# Reading an interface: a minibinder for archease

Our target was the protein archease: MWCGGCRMGDRIGGGICRRKKIEGERKKRGMKNEKKRSDDAMKARFRYIEHTSDVGFEAYGDTLEELFANAALATFSFMTNVDEIDEEEEREVHLNAEDLYSLMFDWIDEMLFFFESESIVFKKFHLKIDEENFSLYGRCIGGKFYPEKHSSGIIIKAVTYNMMEIKRENGVWRARVVLDV

Our starting design was a minibinder of 66 residues: MAKSYAELMDIYQNDDSVPEEEGKDELLAFKDEYGNTPRGAEEFKELVDAYYEFRDRLRAARRAAQ

The predicted pose of the binder on its target:
């Protein structure tokens, strides 16, 4: 098991990075909230995973569109508290890829590039994904990130294919993505 | 030492042999080194536009080769 770069506790779908150096094997003894874990996993948008040098997430969705939106949200949540970002900017995204894995890679790479090039963080997404042709059209809504106003998280260098997994099980899409920091 | 505005613009407009990721790394290196000045910030915005054209061109070529 491995963990994302920030650690404040185990939560699904939300905003706080965990940074706990527990070597090699994650083992926290103590109680776990075990009830409704399957329901929580279906409704959660993402969760942090532990890693010693990079960060990563697992995102979920009932559709590919929802999955990709939650993956972008997870990515931005490493960098800032997305709830703090205003909804004053909109951008269009058009991507064509060779397979679903490269479509996810290009999607997260695009999110990182908007942050680096324009200081934009998106929080709402209207996506259309053509699964047969691996194309994505998106209208992404969010706002400028201001270091003097907004919470600062970690600096993400790149998305990677390392340990990337995208699959559908029992009607629910799941994606695991590792980000280089 | 980051490449100059002219060097990057030339790459983005004319050099299909540079990998997409390398082109992005050079763009961000320019931002880090020069982007804190008014001139550098203006040049960076132009380079971002040129990089998008470069990236779109490379991606289109890759798909056509499939």
């Amino acid at each position: 098991m491995w963990c994302g770069g920030c650690r404040m506790g185990d939560r699904i779908g939300g905003g706080i990075c965990r940074r706990k150096k527990i070597e090699g094997e994650r083992k926290k003894r103590g109680m776990k909230n075990e009830k409704k874990r399957s329901d929580d996993a279906m409704k959660a948008r993402f969760r942090y995973i532990e890693h010693t040098s990079d960060v990563g997430f697992e995102a979920y969705g009932d559709t590919l569109e929802e999955l990709f939106a939650n993956a972008a949200l997870a990515t931005f949540s490493f960098m800032t508290n997305v709830d703090e970002i205003d909804e004053e900017e909109e951008r269009e995204v058009h991507l064509n890829a060779e397979d679903l894995y490269s479509l996810m890679f290009d999607w997260i790479d695009e999110m990182l590039f908007f942050f680096e090039s324009e200081s934009i963080v998106f929080k709402k997404f209207h996506l259309k994904i053509d699964e047969e042709n691996f194309s994505l059209y998106g209208r992404c809504i969010g706002g400028k990130f201001y270091p003097e106003k907004h919470s600062s998280g970690i600096i993400i260098k790149a998305v990677t294919y390392n340990m990337m997994e995208i699959k559908r099980e029992n009607g629910v899409w799941r994606a695991r993505v590792v980000l280089d920091v | 030492m980051a490449k100059s505005y002219a060097e990057l613009m030339d790459i983005y407009q004319n050099d299909d042999s540079v990998p997409e990721e390398e082109g992005k790394d050079e763009l961000l290196a320019f931002k880090d080194e020069y982007g804190n000045t008014p001139r550098g910030a203006e040049e960076f915005k132009e380079l971002v536009d040129a990089y998008y054209e470069f990236r779109d061109r490379l991606r289109a070529a890759r798909r056509a080769a499939q």

Let's begin with the site. It centred on a helical stretch of the target, where the acidic D106, D109, E110 and E116 lay alongside the aromatic F113 and the small, polar S117. The binder faced it with its second and third helices, setting hydrophobic side chains against F113 and lysines and arginines against the acids.

Every structure and binding effect I describe was computed, and none was measured. We'll compare each variant with the best design up to that point, which I'll call the template.

## 1. E20K/F44N

The first variant, E20K/F44N, was predicted to bind more weakly than the template. The binder's E20, on helix 2, had sat near the like charge of target D109, while F44, on helix 3, rested against target S117. The variant could not be placed reliably, so its contacts were unknown. Lysine might have relieved repulsion while asparagine gave up packing, but we can't separate their effects.

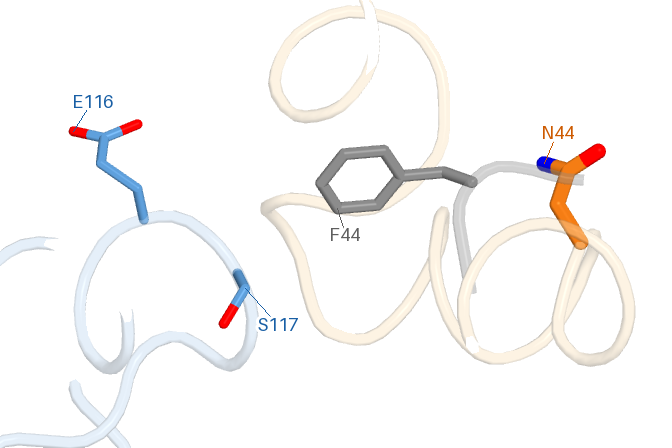
F44N overlaid on the earlier pose, with the old side chain in gray, the new one in orange, and target E116 and S117 in blue. Here and below, any dashes link polar atoms that lie close in one sampled model; the text goes by what most predictions agree on, which may be fewer bonds.

## 2. L28H

L28H: a worse binder, by prediction. In the template, this helix 2 leucine lay against target E116. No dependable pose emerged for histidine, but a rigid, polar ring may have fitted the glutamate's carbon stem less well. Remember that even a charged residue offers some nonpolar surface.

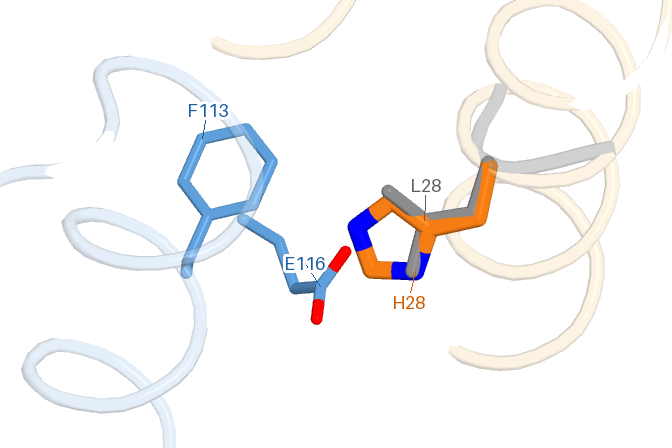
L28H overlaid on the earlier pose, beside target F113 and E116.

## 3. V48K/R55N

It seemed from the modelling that V48K/R55N bound less strongly than the template. On the binder's third helix, V48 had nestled against target F113 and S117, and R55 had formed a salt bridge with target E110. The new arrangement was uncertain. Putting a charge into a packed spot could have hurt, as could taking one away from an acidic partner.

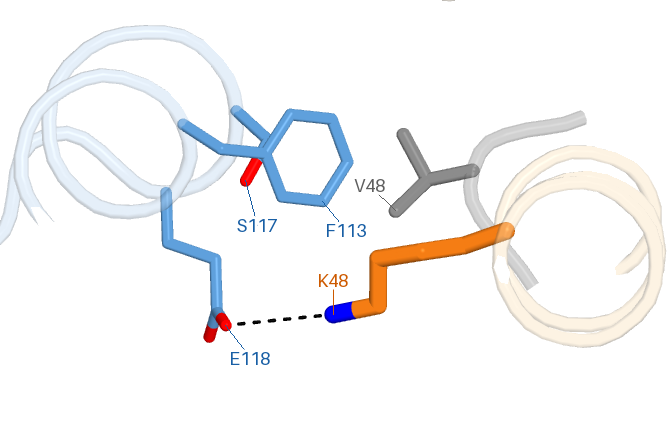
V48K with target F113, S117 and E118.

## 4. Q66K

Introducing Q66K gave no real shift in predicted binding, and the template stayed. The binder's last residue had only grazed target E98. You might expect lysine to pair with that acid, but there was no trustworthy pose to show it. Chain ends are often mobile and solvated, which may have limited any gain.

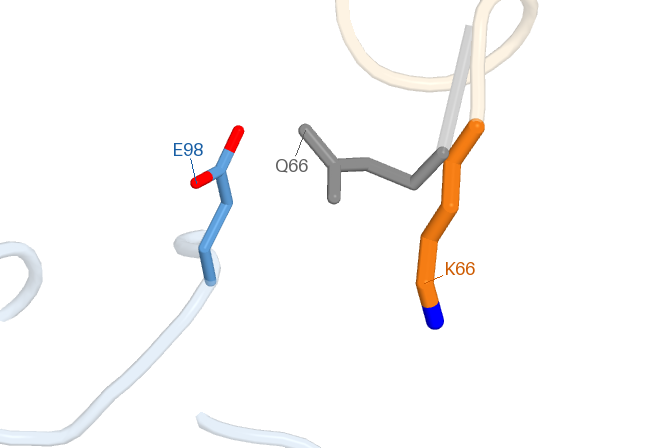
Q66K overlaid on the earlier pose, near target E98.

## 5. K31G

With K31G, the modelled association seemed to deteriorate. K31, on binder helix 2, had held target E116 through a salt bridge to its side chain and a hydrogen bond to its backbone. The variant's position was unresolved, but glycine has no side chain to do either job. It also tends to destabilize helices, a possible further cost.

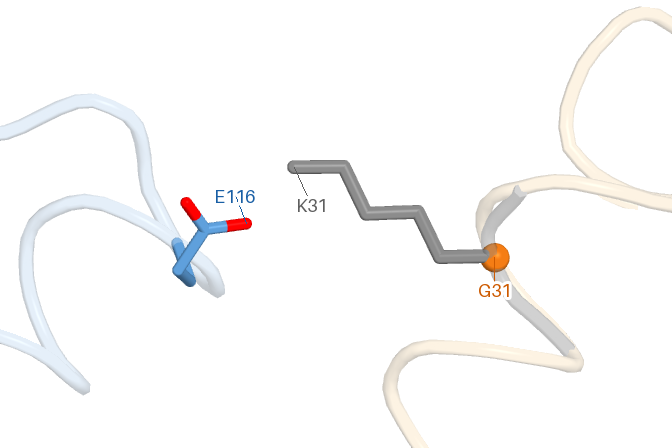
K31G overlaid on the earlier pose, with target E116.

## 6. Q66I

Next came Q66I, which was expected to bind about as strongly as the template and was not kept. Isoleucine replaced the glutamine that brushed target E98, and its own contacts could not be established. Neither a charged nor a hydrophobic replacement had made much difference, suggesting that the binder's tip contributed little in this template.

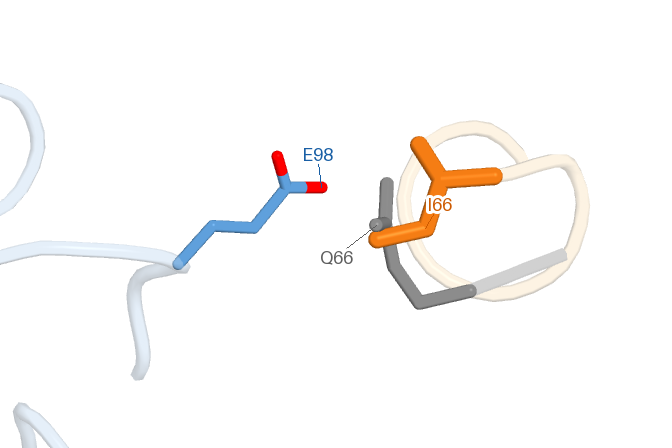
Q66I beside target E98.

## 7. K24N

K24N: a drop in predicted binding. This helix 2 lysine had paired its charge with target D109 while leaning on target F113. Asparagine is short and neutral, so it probably lacked both the attraction and the long carbon chain for packing, although no reliable structure confirmed this.

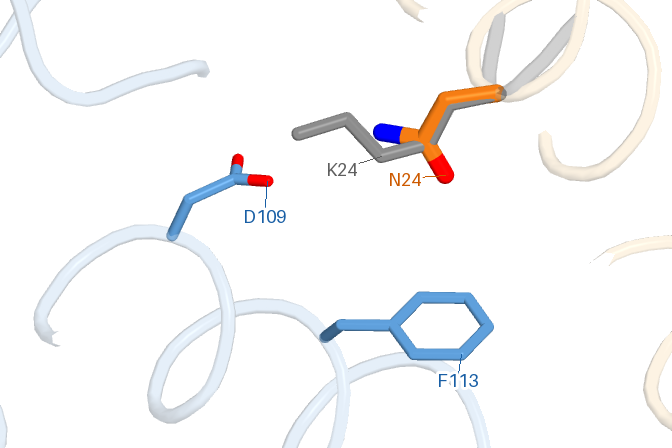
K24N overlaid on the earlier pose, with target D109 and F113.

## 8. F44H

The F44H variant appeared, in the calculations, to bind less tightly than the template. Here the binder's phenylalanine against target S117 was changed on its own. Histidine's placement was unclear, but both variants with a more polar residue here had now fallen behind. My reading is that the position needed hydrophobic bulk, and that a ring alone was not enough.

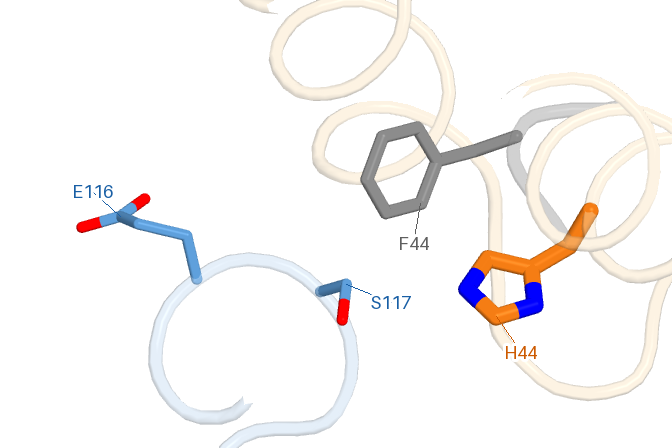
F44H overlaid on the earlier pose, near target E116 and S117.

## 9. R55Y

Putting in R55Y brought a decline in computed binding. Tyrosine can donate a hydrogen bond, but it cannot reproduce the salt bridge that the binder's arginine made with target E110. Without a credible pose, the lost charge was the simplest explanation, though arginine's shape could also have mattered.

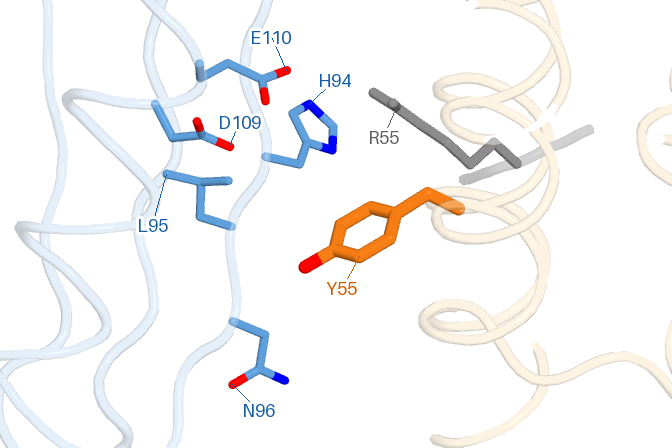
R55Y with target H94, L95, N96, D109 and E110.

## 10. K31R/R55K

With K31R/R55K, the predicted association seemed to weaken. Notice that both binder positions stayed positive: 31, which had engaged target E116, and 55, which had engaged target E110. The new contacts were undetermined. Lysine and arginine differ in reach and hydrogen bonding geometry, so at least one of these positions apparently required more than charge.

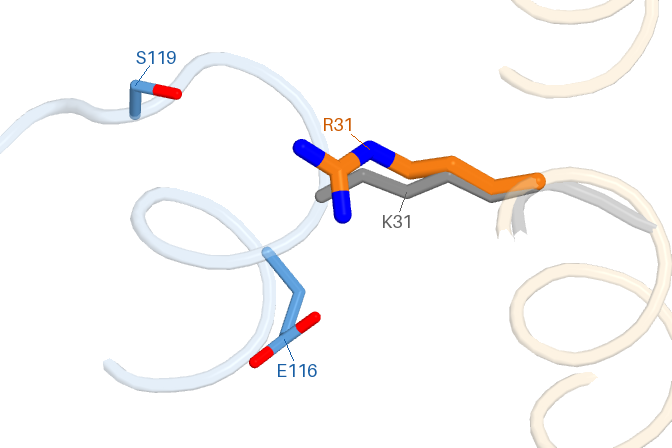
K31R overlaid on the earlier pose, beside target E116 and S119.

## 11. E20Q

When E20Q was evaluated, it was predicted to bind more strongly than the template. The binder's glutamate had put a negative charge near target D109. Glutamine, similar in size but neutral, formed a hydrogen bond with that aspartate, plausibly turning repulsion into attraction.

The binder also shifted on the target. Its R59 now packed against target D106, and its R62 gained packing with target E98 and a salt bridge to D106, so some of the benefit may have arisen far from the mutation. E20Q became the template.

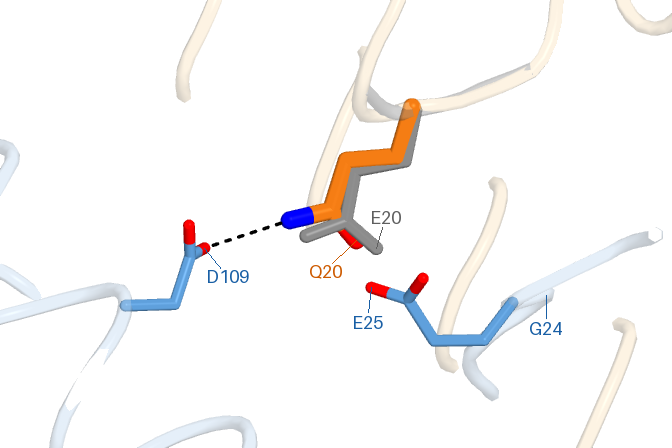
E20Q with target G24, E25 and D109, the old binder overlaid on the new pose.

## 12. R59Q

R59Q: a far worse binder than the new template, according to the prediction. From helix 3, R59 had lain against target D106 and formed salt bridges with D106 and D109. The variant had no well-defined pose, but a neutral amide cannot make those ion pairs. Glutamine had suited position 20, where it replaced an acid; here it probably removed a major attraction.

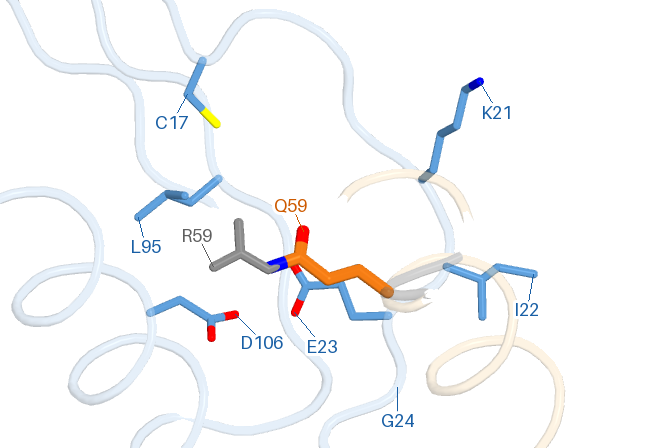
R59Q overlaid on the earlier pose, with target residues including K21, E23, L95 and D106.

## 13. Q20S

It seemed that Q20S, as modelled, held the target less firmly than the template did. Serine is neutral too, but it may have been too short to keep the hydrogen bond from binder Q20 to target D109. The geometry remained uncertain, yet the comparison suggested that glutamine offered something beyond the absence of negative charge.

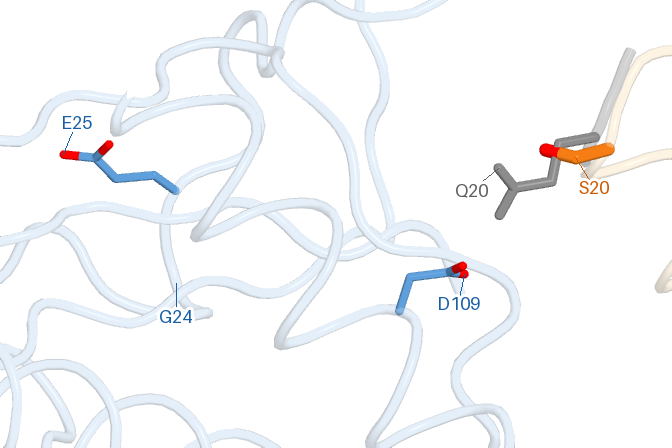
Q20S with target G24, E25 and D109.

## 14. L27A/A60L

Introducing L27A/A60L produced a large decline in predicted binding. L27, on binder helix 2, had been part of the packing around target F113, whereas A60, on helix 3, had no persistent target contact. Trimming the leucine could have left a gap beside the ring. But the added bulk at 60 might also have interfered, and neither a firm pose nor a single mutation settled the matter.

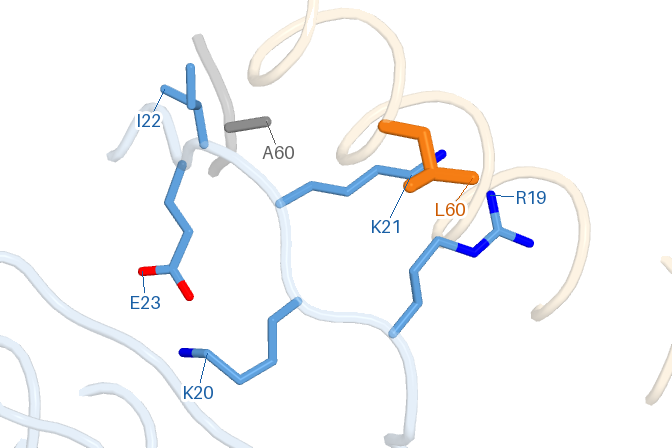
A60L overlaid on the earlier pose, near target R19 through E23.

## 15. R57W

With R57W, the computed association seemed to worsen. This helix 3 arginine had no lasting contact with the target, and the variant could not be positioned with confidence. The contacts did not explain this result.

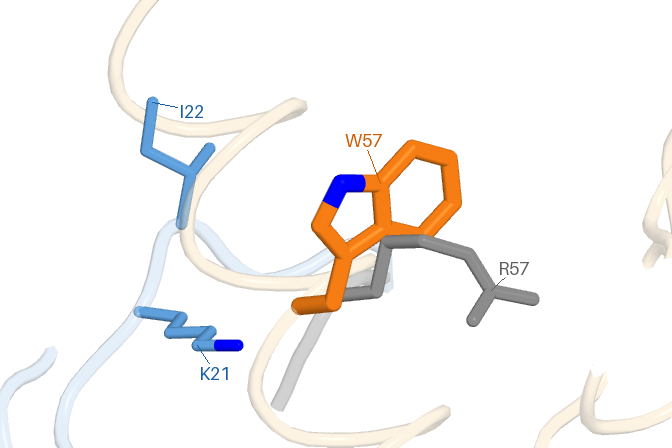
R57W overlaid on the earlier pose, near target K21 and I22.

## 16. E21Q

On evaluation, E21Q was predicted to bind far more strongly than the template. E21, on binder helix 2, had started out near target D109, and in the current template it only skimmed target A158. With glutamine, the pose moved and the side chain formed a hydrogen bond to the backbone of target K157.

An amide can donate a hydrogen bond where a carboxylate cannot, and shedding another negative charge near an acidic surface probably helped too. E21Q joined E20Q in the template.

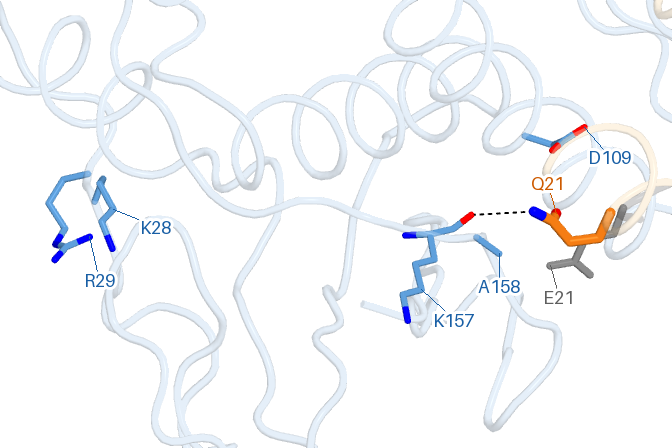
E21Q with target K28, R29, D109, K157 and A158.

## 17. E7S/Y52R

E7S/Y52R: a better predicted binder. On helix 3, Y52 had rested on target F113. Arginine preserved that packing and added a salt bridge to target E110, while the binder's R55 picked up one to target D109. Position 7, on helix 1, had no regular target contact before or after. The contacts pointed toward Y52R, but it was never tried alone, so E7S may have contributed. Both were carried forward.

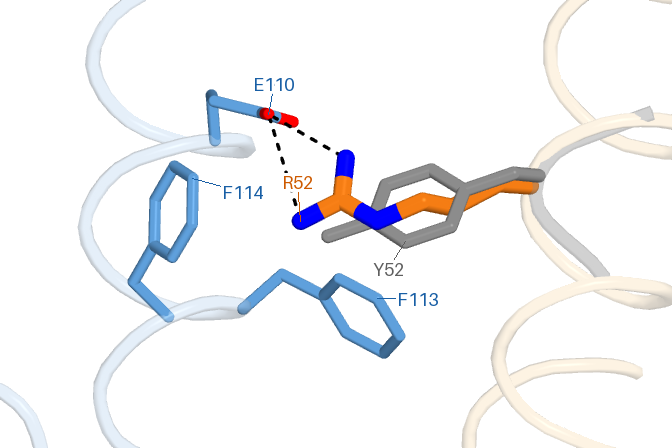
Y52R with target E110, F113 and F114.

## The resulting design

The best design overall carried E7S/E20Q/E21Q/Y52R: MAKSYASLMDIYQNDDSVPQQEGKDELLAFKDEYGNTPRGAEEFKELVDAYREFRDRLRAARRAAQ

It was predicted to bind far better than the start, and its interface was modelled with confidence. Some unchanged binder residues had different contacts by then. K24 paired with target E116 instead of D109, and K31 retained only its hydrogen bond to the E116 backbone. Toward the binder's end, R62 formed salt bridges with target E98 and D106, while R63 lay against target N96 and A97 and hydrogen bonded to the N96 backbone.

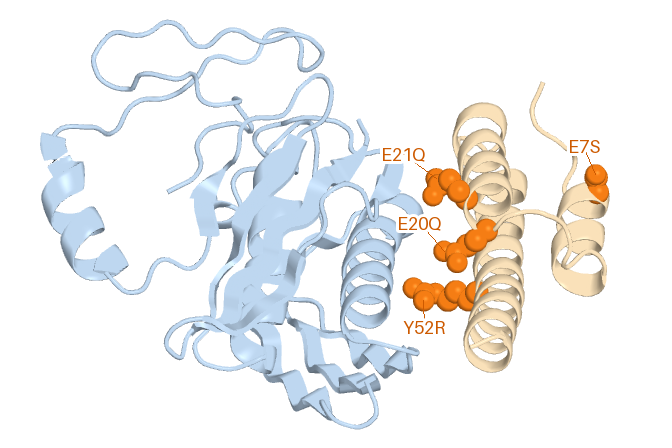
The final complex, with the target in pale blue, the binder in pale orange, and side chains that differ from the start as orange spheres.

## What this target wanted

So what should you take away? The predictions favored a binder that covered target F113 and S117 with nonpolar surface and met the surrounding acids with long, positive side chains. On the binder, that meant leucine at 28 and phenylalanine at 44, along with L27 and V48, which were changed only in pairs, and Y51, which was never varied. It meant lysine at 24 and 31, and arginine at 55 and especially 59. Arginine at 52 appeared to supply both packing and charge.

At binder positions 20 and 21, the predictions favored glutamine, neutral and long enough to reach target D109 and the K157 backbone. They showed little preference at 66. They argued against acids at 20 and 21, against smaller or more polar residues in the hydrophobic patch, against removing the positive charges that faced the target's acids, and against assuming that lysine and arginine could stand in for each other.